Engineer: The target is chorismate mutase from Streptomycetaceae: MQTSATEAPAACAAPAASGAPEAADDVQGPEGLIAAERARIDELDARIIDLVRQRMTISETIQQARIAAGGRRLHLSREMEILDHYSQELDRPGRELAMTLLGLCRGR

The starting minibinder is: SEREKVVAAMKKEFAKAEGVFELAFLFTFTMENAPEEDLEDVVEQMEEIFEKRMGGMSKKTQKIVRKVLRMAKKYVKKDLQ

A model of the two together, with the target as the first chain:
Amino acid sequence: MQTSATEAPAACAAPAASGAPEAADDVQGPEGLIAAERARIDELDARIIDLVRQRMTISETIQQARIAAGGRRLHLSREMEILDHYSQELDRPGRELAMTLLGLCRGR
Amino acid sequence: SEREKVVAAMKKEFAKAEGVFELAFLFTFTMENAPEEDLEDVVEQMEEIFEKRMGGMSKKTQKIVRKVLRMAKKYVKKDLQ
């Protein structure tokens, strides 16, 4: 009845079969550890940048909705809450990060 | 410009205060960067926020905050001439 193409068993089995030989070479020693951790940092930075872009889009949507409803363009009490939150979680550097994010998210 | 001069004066006064660094930055950054037509509302909103928090401030900081609010109000009024 259902004729959807099925990539059944091969997708689940392949990772286990091919893992052994290459792992031994690149993660031994300090240089291999450092390279692996740097790759993890690069992945995190990409995700952080993507989240910032998503936040910018959401903030623009909220601002446009407020303007369309005849409301205020800025909500500083909400922004103060955000600054306080980042400061509570990440101390003074977190406050500076939040200020930069708010600047980006307000637009130009 | 007059806007830049007012913001600089606000920053100079806030540098004398303790315990309001985030509020001072939010106020001065917004006064510096928001569209001119929004600044009266910015001052109004900031005054509301400062007034709610005024009781937790030292008397010296309260005086500074009131002075800065007065500077900003004077700038956003249409009768500066």

Analyst: All structures and effects here come from comparing computed predictions, with nothing measured.

Engineer: The first step is Q45F. Binder Gln45, in helix 3, rests against target Arg72 and Leu76 and hydrogen-bonds to the backbone of Leu74 and Leu76. Would this mutation be a step backward?

Analyst: Yes, predicted binding worsens sharply. The variant cannot be placed reliably on the target, so its contacts are unknown. Phenylalanine's ring cannot make the amide's hydrogen bonds, which probably anchor this helix.

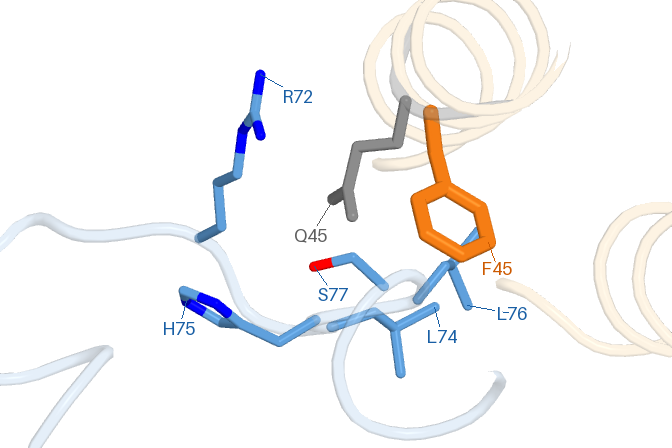
Q45F is overlaid on the parent's pose near target Arg72, Leu74 and Leu76, with the old side chain gray, the new one orange and target residues blue. Here and below, any dashes link polar atoms that lie close in one sampled model; some don't hold up in repeat predictions, and the text doesn't count them.

Engineer: Binder Asn33, in helix 2, only grazes target Arg108. Which direction does affinity move with N33G?

Analyst: Nowhere; the prediction stays put. Glycine is just as marginal a neighbor to Arg108, suggesting that the amide contributes little. The starting design remains the parent.

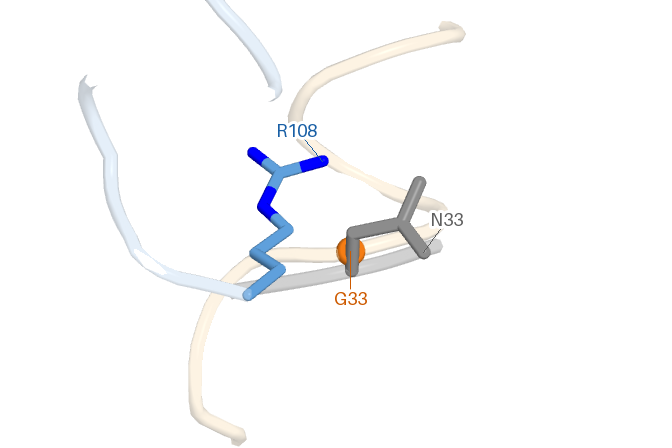
N33G is shown beside target Arg108.

Engineer: Binder Glu22, in helix 2, touches target Met80 and forms a salt bridge with Arg95. Tell me whether the E22N variant gains or loses affinity.

Analyst: It gains predicted affinity and becomes the parent. Asn22 lies against target Met80 and Leu83 and hydrogen-bonds to Asp84, Ser87 and Arg95. Binder Phe25 also meets target Arg95, while binder Phe29 leaves target Arg106. A neutral amide that both donates and accepts hydrogen bonds may suit this mixed patch better than an acid close to Asp84.

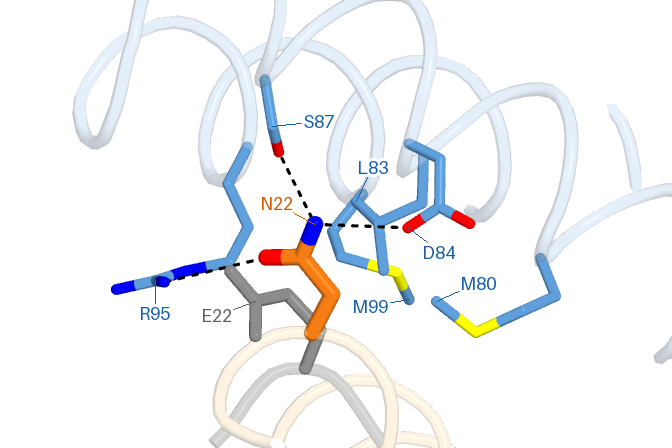
E22N is shown among target Met80, Leu83, Asp84, Ser87 and Arg95.

Engineer: Binder Phe21, in helix 2, hardly reaches target Arg95. Would F21W set the binder back?

Analyst: No, in the model it is more like standing still. The larger ring does lean on Arg95, but that contact apparently adds little, and the mutation is not kept.

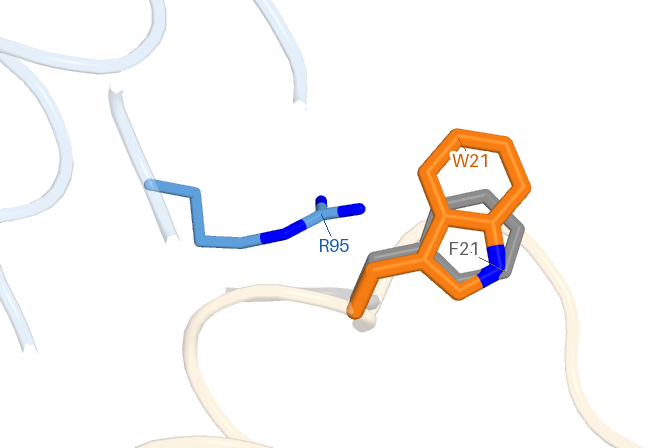
F21W is shown beside target Arg95.

Engineer: In this parent, binder Phe29 in helix 2 sits against target Met99. Which way does affinity go with F29Y?

Analyst: It is predicted to hold level, so Phe29 stays. Tyrosine keeps the Met99 contact, while target Leu83 trades binder Asn22 for binder Leu26. The added hydroxyl seems to find no useful partner.

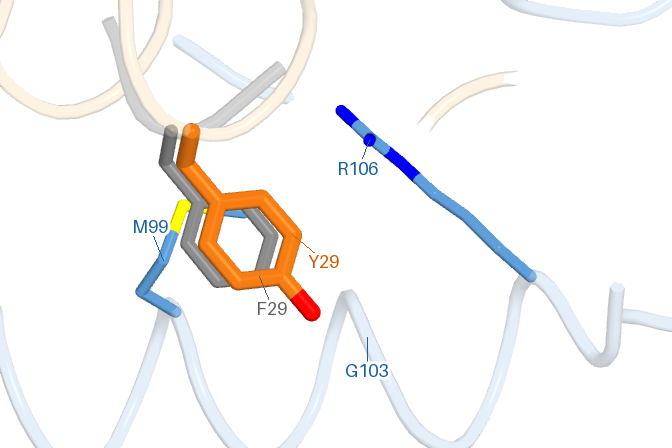
F29Y is shown with target Met99, Gly103 and Arg106.

Engineer: Binder Met46, in helix 3, presses against target Leu76. Does the M46N variant gain or lose affinity?

Analyst: It loses a great deal of predicted affinity and is dropped. Asn46 scarcely reaches Leu76, and binder Val42 loses contact with it. Binder Thr30 gives up its hydrogen bond and packing with target Arg106 and touches Leu76 instead. A short polar side chain probably leaves this leucine poorly covered and unsettles the surrounding fit.

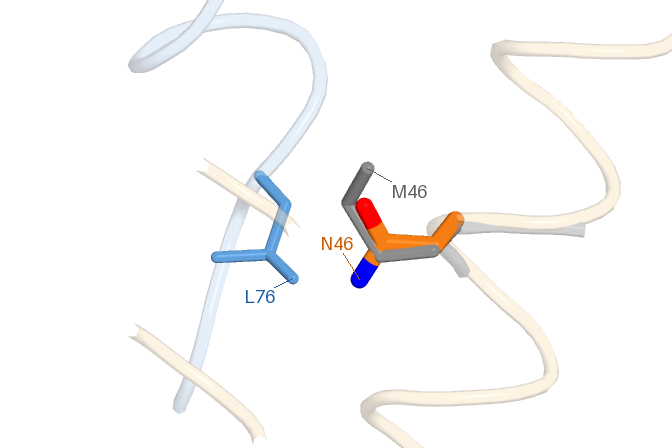
M46N is shown beside target Leu76.

Engineer: Binder Phe25, in helix 2, spreads across target Arg95, Glu96 and Met99. Would F25A be a step backward?

Analyst: No, a predicted step forward, and this is the new parent. Ala25 only brushes Arg95 and Met99. Binder Phe29 regains target Arg106, though binder Asn22 loses its contact with target Met80 and its hydrogen bond to Arg95. The contacts do not clearly explain the gain; perhaps the bulky ring keeps the helix from settling.

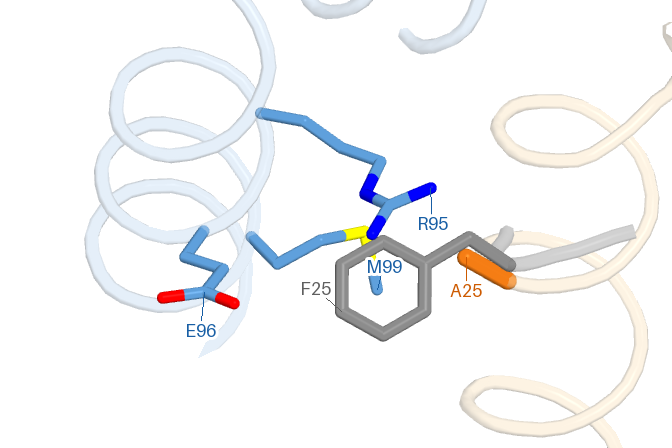
F25A is shown with target Arg95, Glu96 and Met99.

Engineer: Binder Asp38, in helix 3, makes a salt bridge with target Arg73. Which direction does affinity move with D38N?

Analyst: Nowhere, according to the prediction, and the parent stands. Asparagine loses the bridge and retains only a glancing contact. This ion pair may be worth little because water competes for both charges.

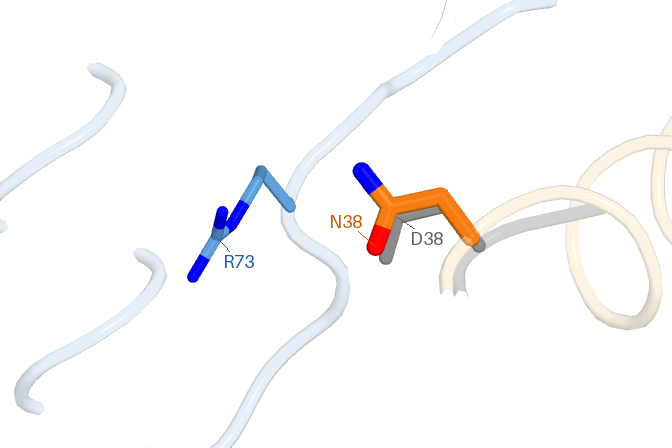
D38N is shown beside target Arg73.

Engineer: Binder Phe21 still only skims target Arg95. Tell me whether the F21E variant gains or loses affinity.

Analyst: It gains affinity in the model, and the mutation joins E22N and F25A in the parent. Glu21 also makes little contact with Arg95, so no direct interaction accounts for this. Longer-range attraction to the arginine is one possibility, as is the benefit of a polar residue at the interface's edge.

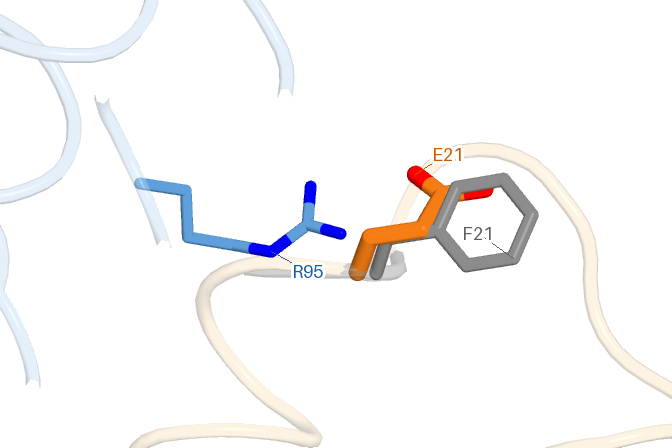
F21E is shown beside target Arg95.

Engineer: Binder Phe29 now lies along target Met99, Gly103 and Arg106. Would F29Q be a setback?

Analyst: No, computed binding is about the same, and the parent keeps Phe29. Gln29 touches Met99 and hydrogen-bonds to its backbone and to Arg106. Binder Thr30 loses its hold on target Arg106, while binder Glu21 settles against target Arg95. The new polar bonds plausibly offset what is lost.

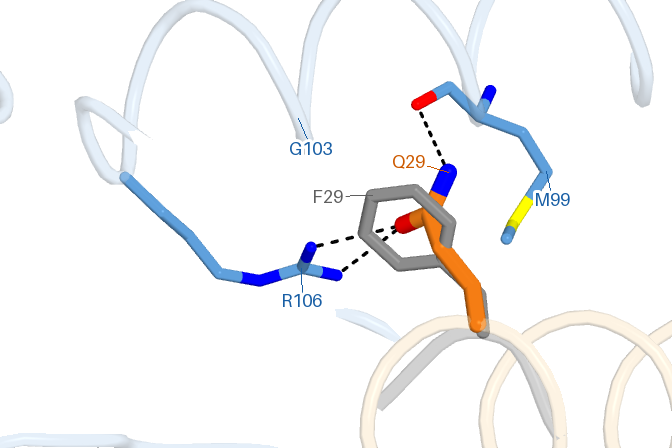
F29Q is shown with target Met99, Gly103 and Arg106.

Engineer: In the current parent, binder Ala25 nestles against target Met99. Where does affinity go with A25D?

Analyst: Downward, by prediction, so alanine stays. Asp25 contacts target Arg95 and forms a salt bridge with it, but no longer sits against Met99. Placing a charge near that nonpolar side chain may cost more than the bridge returns. Taken with F25A, this suggests a position suited to something small and uncharged.

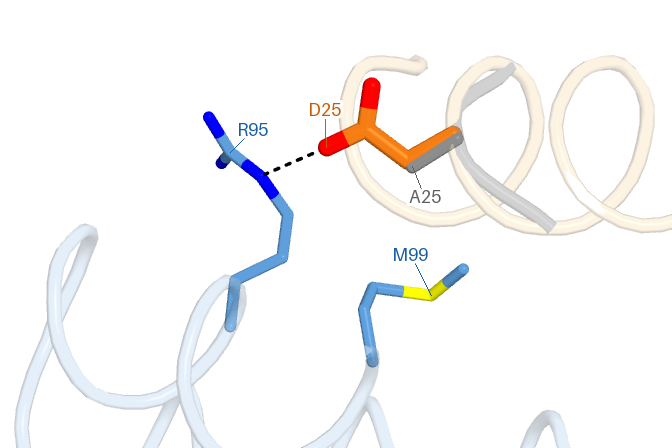
A25D is shown with target Arg95 and Met99.

Engineer: Back to binder Met46, which covers target Leu76. Does the M46F variant gain or lose affinity?

Analyst: Neither; expected affinity is unchanged, and Met46 is retained. The ring also covers Leu76, while binder Leu26 shifts from target Leu76 to Met99. Given the result with asparagine, hydrophobic bulk seems to matter here more than exact shape.

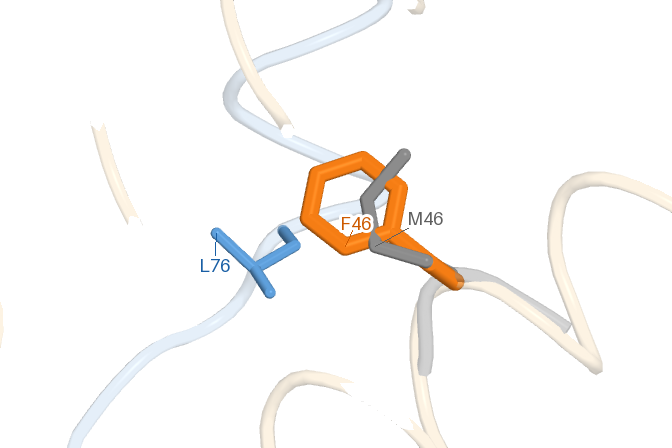
M46F is shown beside target Leu76.

Engineer: Binder Phe50, in helix 3, has no lasting contact with the target. Would F50Y be a step backward?

Analyst: No, the prediction amounts to standing still. Tyrosine does not engage the target either, which probably explains why its hydroxyl makes no difference. The parent is unchanged.

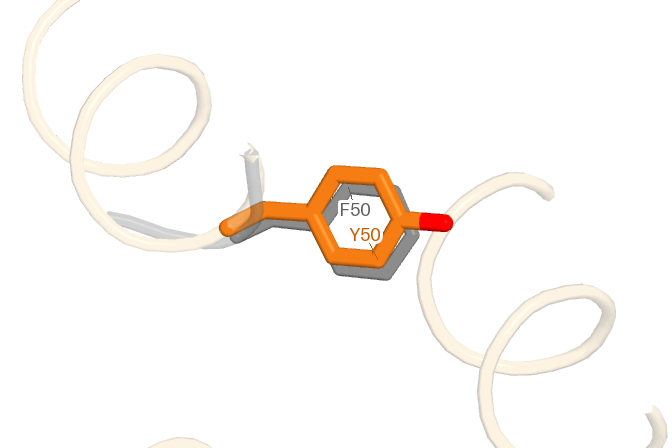
F50Y is shown with no target residue close enough to draw.

Engineer: Binder Glu44, in helix 3, forms a salt bridge with target Arg72. Which direction does affinity move with E44G?

Analyst: Downward in the model, so Glu44 stays. Glycine makes no stable target contact, and binder Asn22, Ala25 and Arg53 lose their packing against target Leu83, Met99 and Met80, respectively. The missing bridge may contribute, and so may glycine's tendency to loosen a helix; this mutation cannot separate the two.

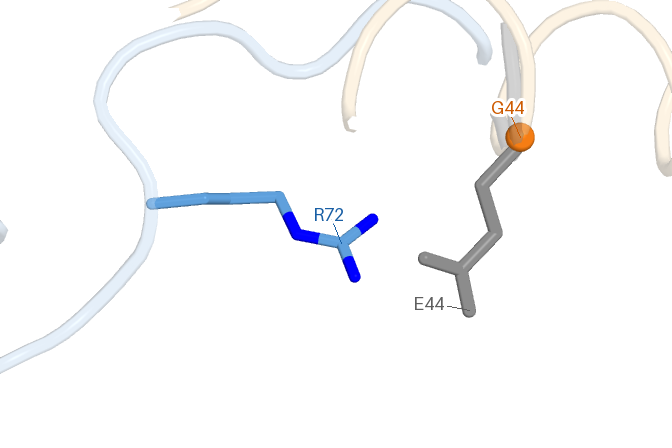
E44G is shown beside target Arg72.

Engineer: Binder Lys74, in helix 4, has no consistent partner on the target. Tell me whether the K74D variant gains or loses affinity.

Analyst: Neither; computed affinity holds steady, and the mutation is left out. Aspartate finds no partner either, so the charge reversal is probably too far from the interface to matter.

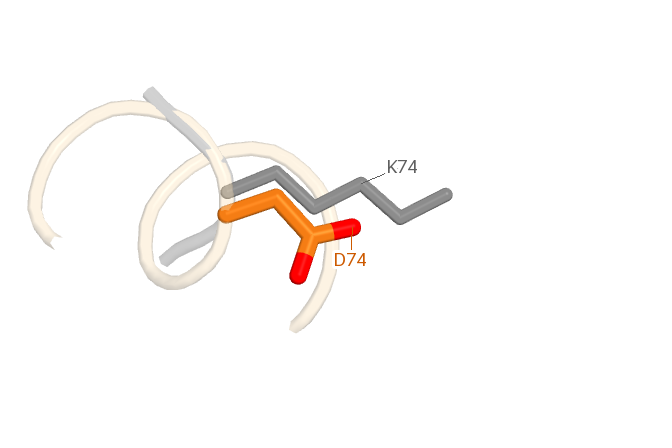
K74D is shown on the binder, with no target residue near enough to include.

Engineer: Binder Asp41, in helix 3, lies against target Arg72 and makes a salt bridge with it. Would D41P set the binder back?

Analyst: Yes, predicted binding worsens, and Asp41 is kept. Proline still touches Arg72 but cannot pair with its charge. Binder Glu48 also loses its bridge to that arginine, and binder Asn22 and Arg53 slip off target Leu83 and Met80, respectively. Lacking a backbone amide hydrogen, proline may also distort the helix.

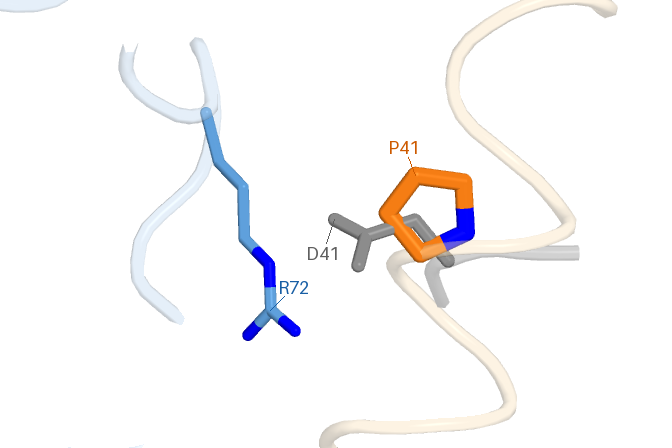
D41P is shown beside target Arg72.

Engineer: Binder Leu23, in helix 2, touches target Met80. Which way does affinity move with L23F?

Analyst: Nowhere; it is predicted to stay put, and the parent keeps leucine. Phenylalanine meets the same methionine, so either hydrophobic side chain appears sufficient.

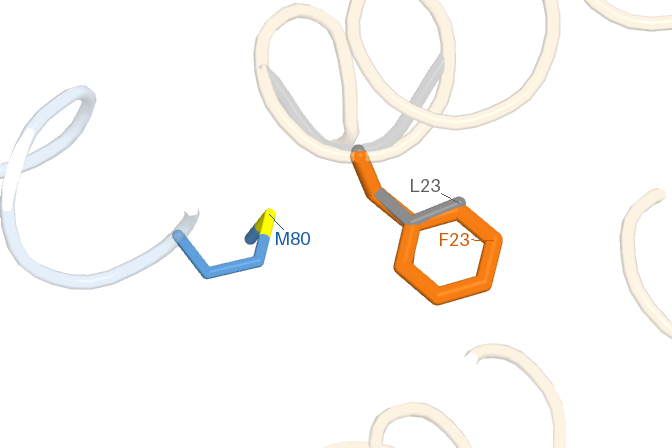
L23F is shown beside target Met80.

Engineer: Which design comes out best overall?

Analyst: The one carrying F21E, E22N and F25A. It is predicted to bind far better than the start, with a confidently modelled interface. Its sequence is: SEREKVVAAMKKEFAKAEGVENLAALFTFTMENAPEEDLEDVVEQMEEIFEKRMGGMSKKTQKIVRKVLRMAKKYVKKDLQ

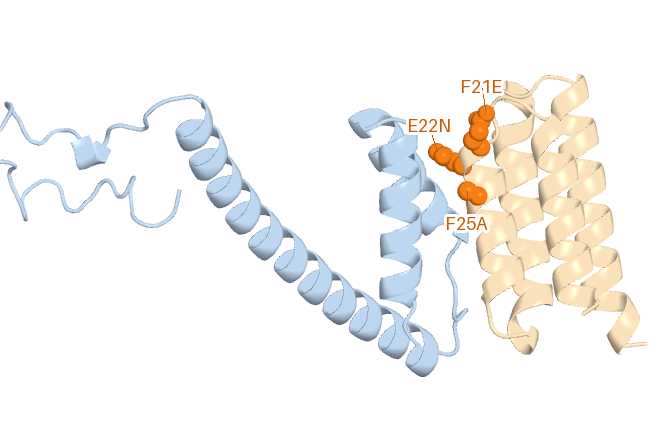
The whole final complex is shown with the target pale blue, the binder pale orange and the side chains from F21E, E22N and F25A as orange spheres.

Engineer: What does this target want from a binder?

Analyst: The predictions favor a hydrophobic center over target Leu76, Met80 and Leu83, supplied by binder Leu23, Leu26, Val42, Met46 and Ile49. Position 46 needs a sizable nonpolar side chain, either methionine or phenylalanine. Beside it, Gln45 is favored, probably for its hydrogen bonds to the target backbone.

Around that center, they favor a neutral amide at binder position 22, facing target Asp84 and Ser87, a small nonpolar residue at binder position 25, and glutamate over an aromatic ring at 21. Binder Asp41, Glu44 and Glu48 offer acids to target Arg72, and binder Arg53 pairs with target Asp84. Binder Phe29 and Thr30 meet target Arg106, although tyrosine or glutamine serves about equally at 29.

The predictions argue against an aromatic ring at binder position 45, a short polar residue at 46, bulk or an acid at 25, and glycine or proline in place of the acids facing target Arg72. An added contact alone is a poor guide: the salt bridge from binder Asp25 comes with weaker predicted binding, while trimming Phe25 to alanine strengthens it.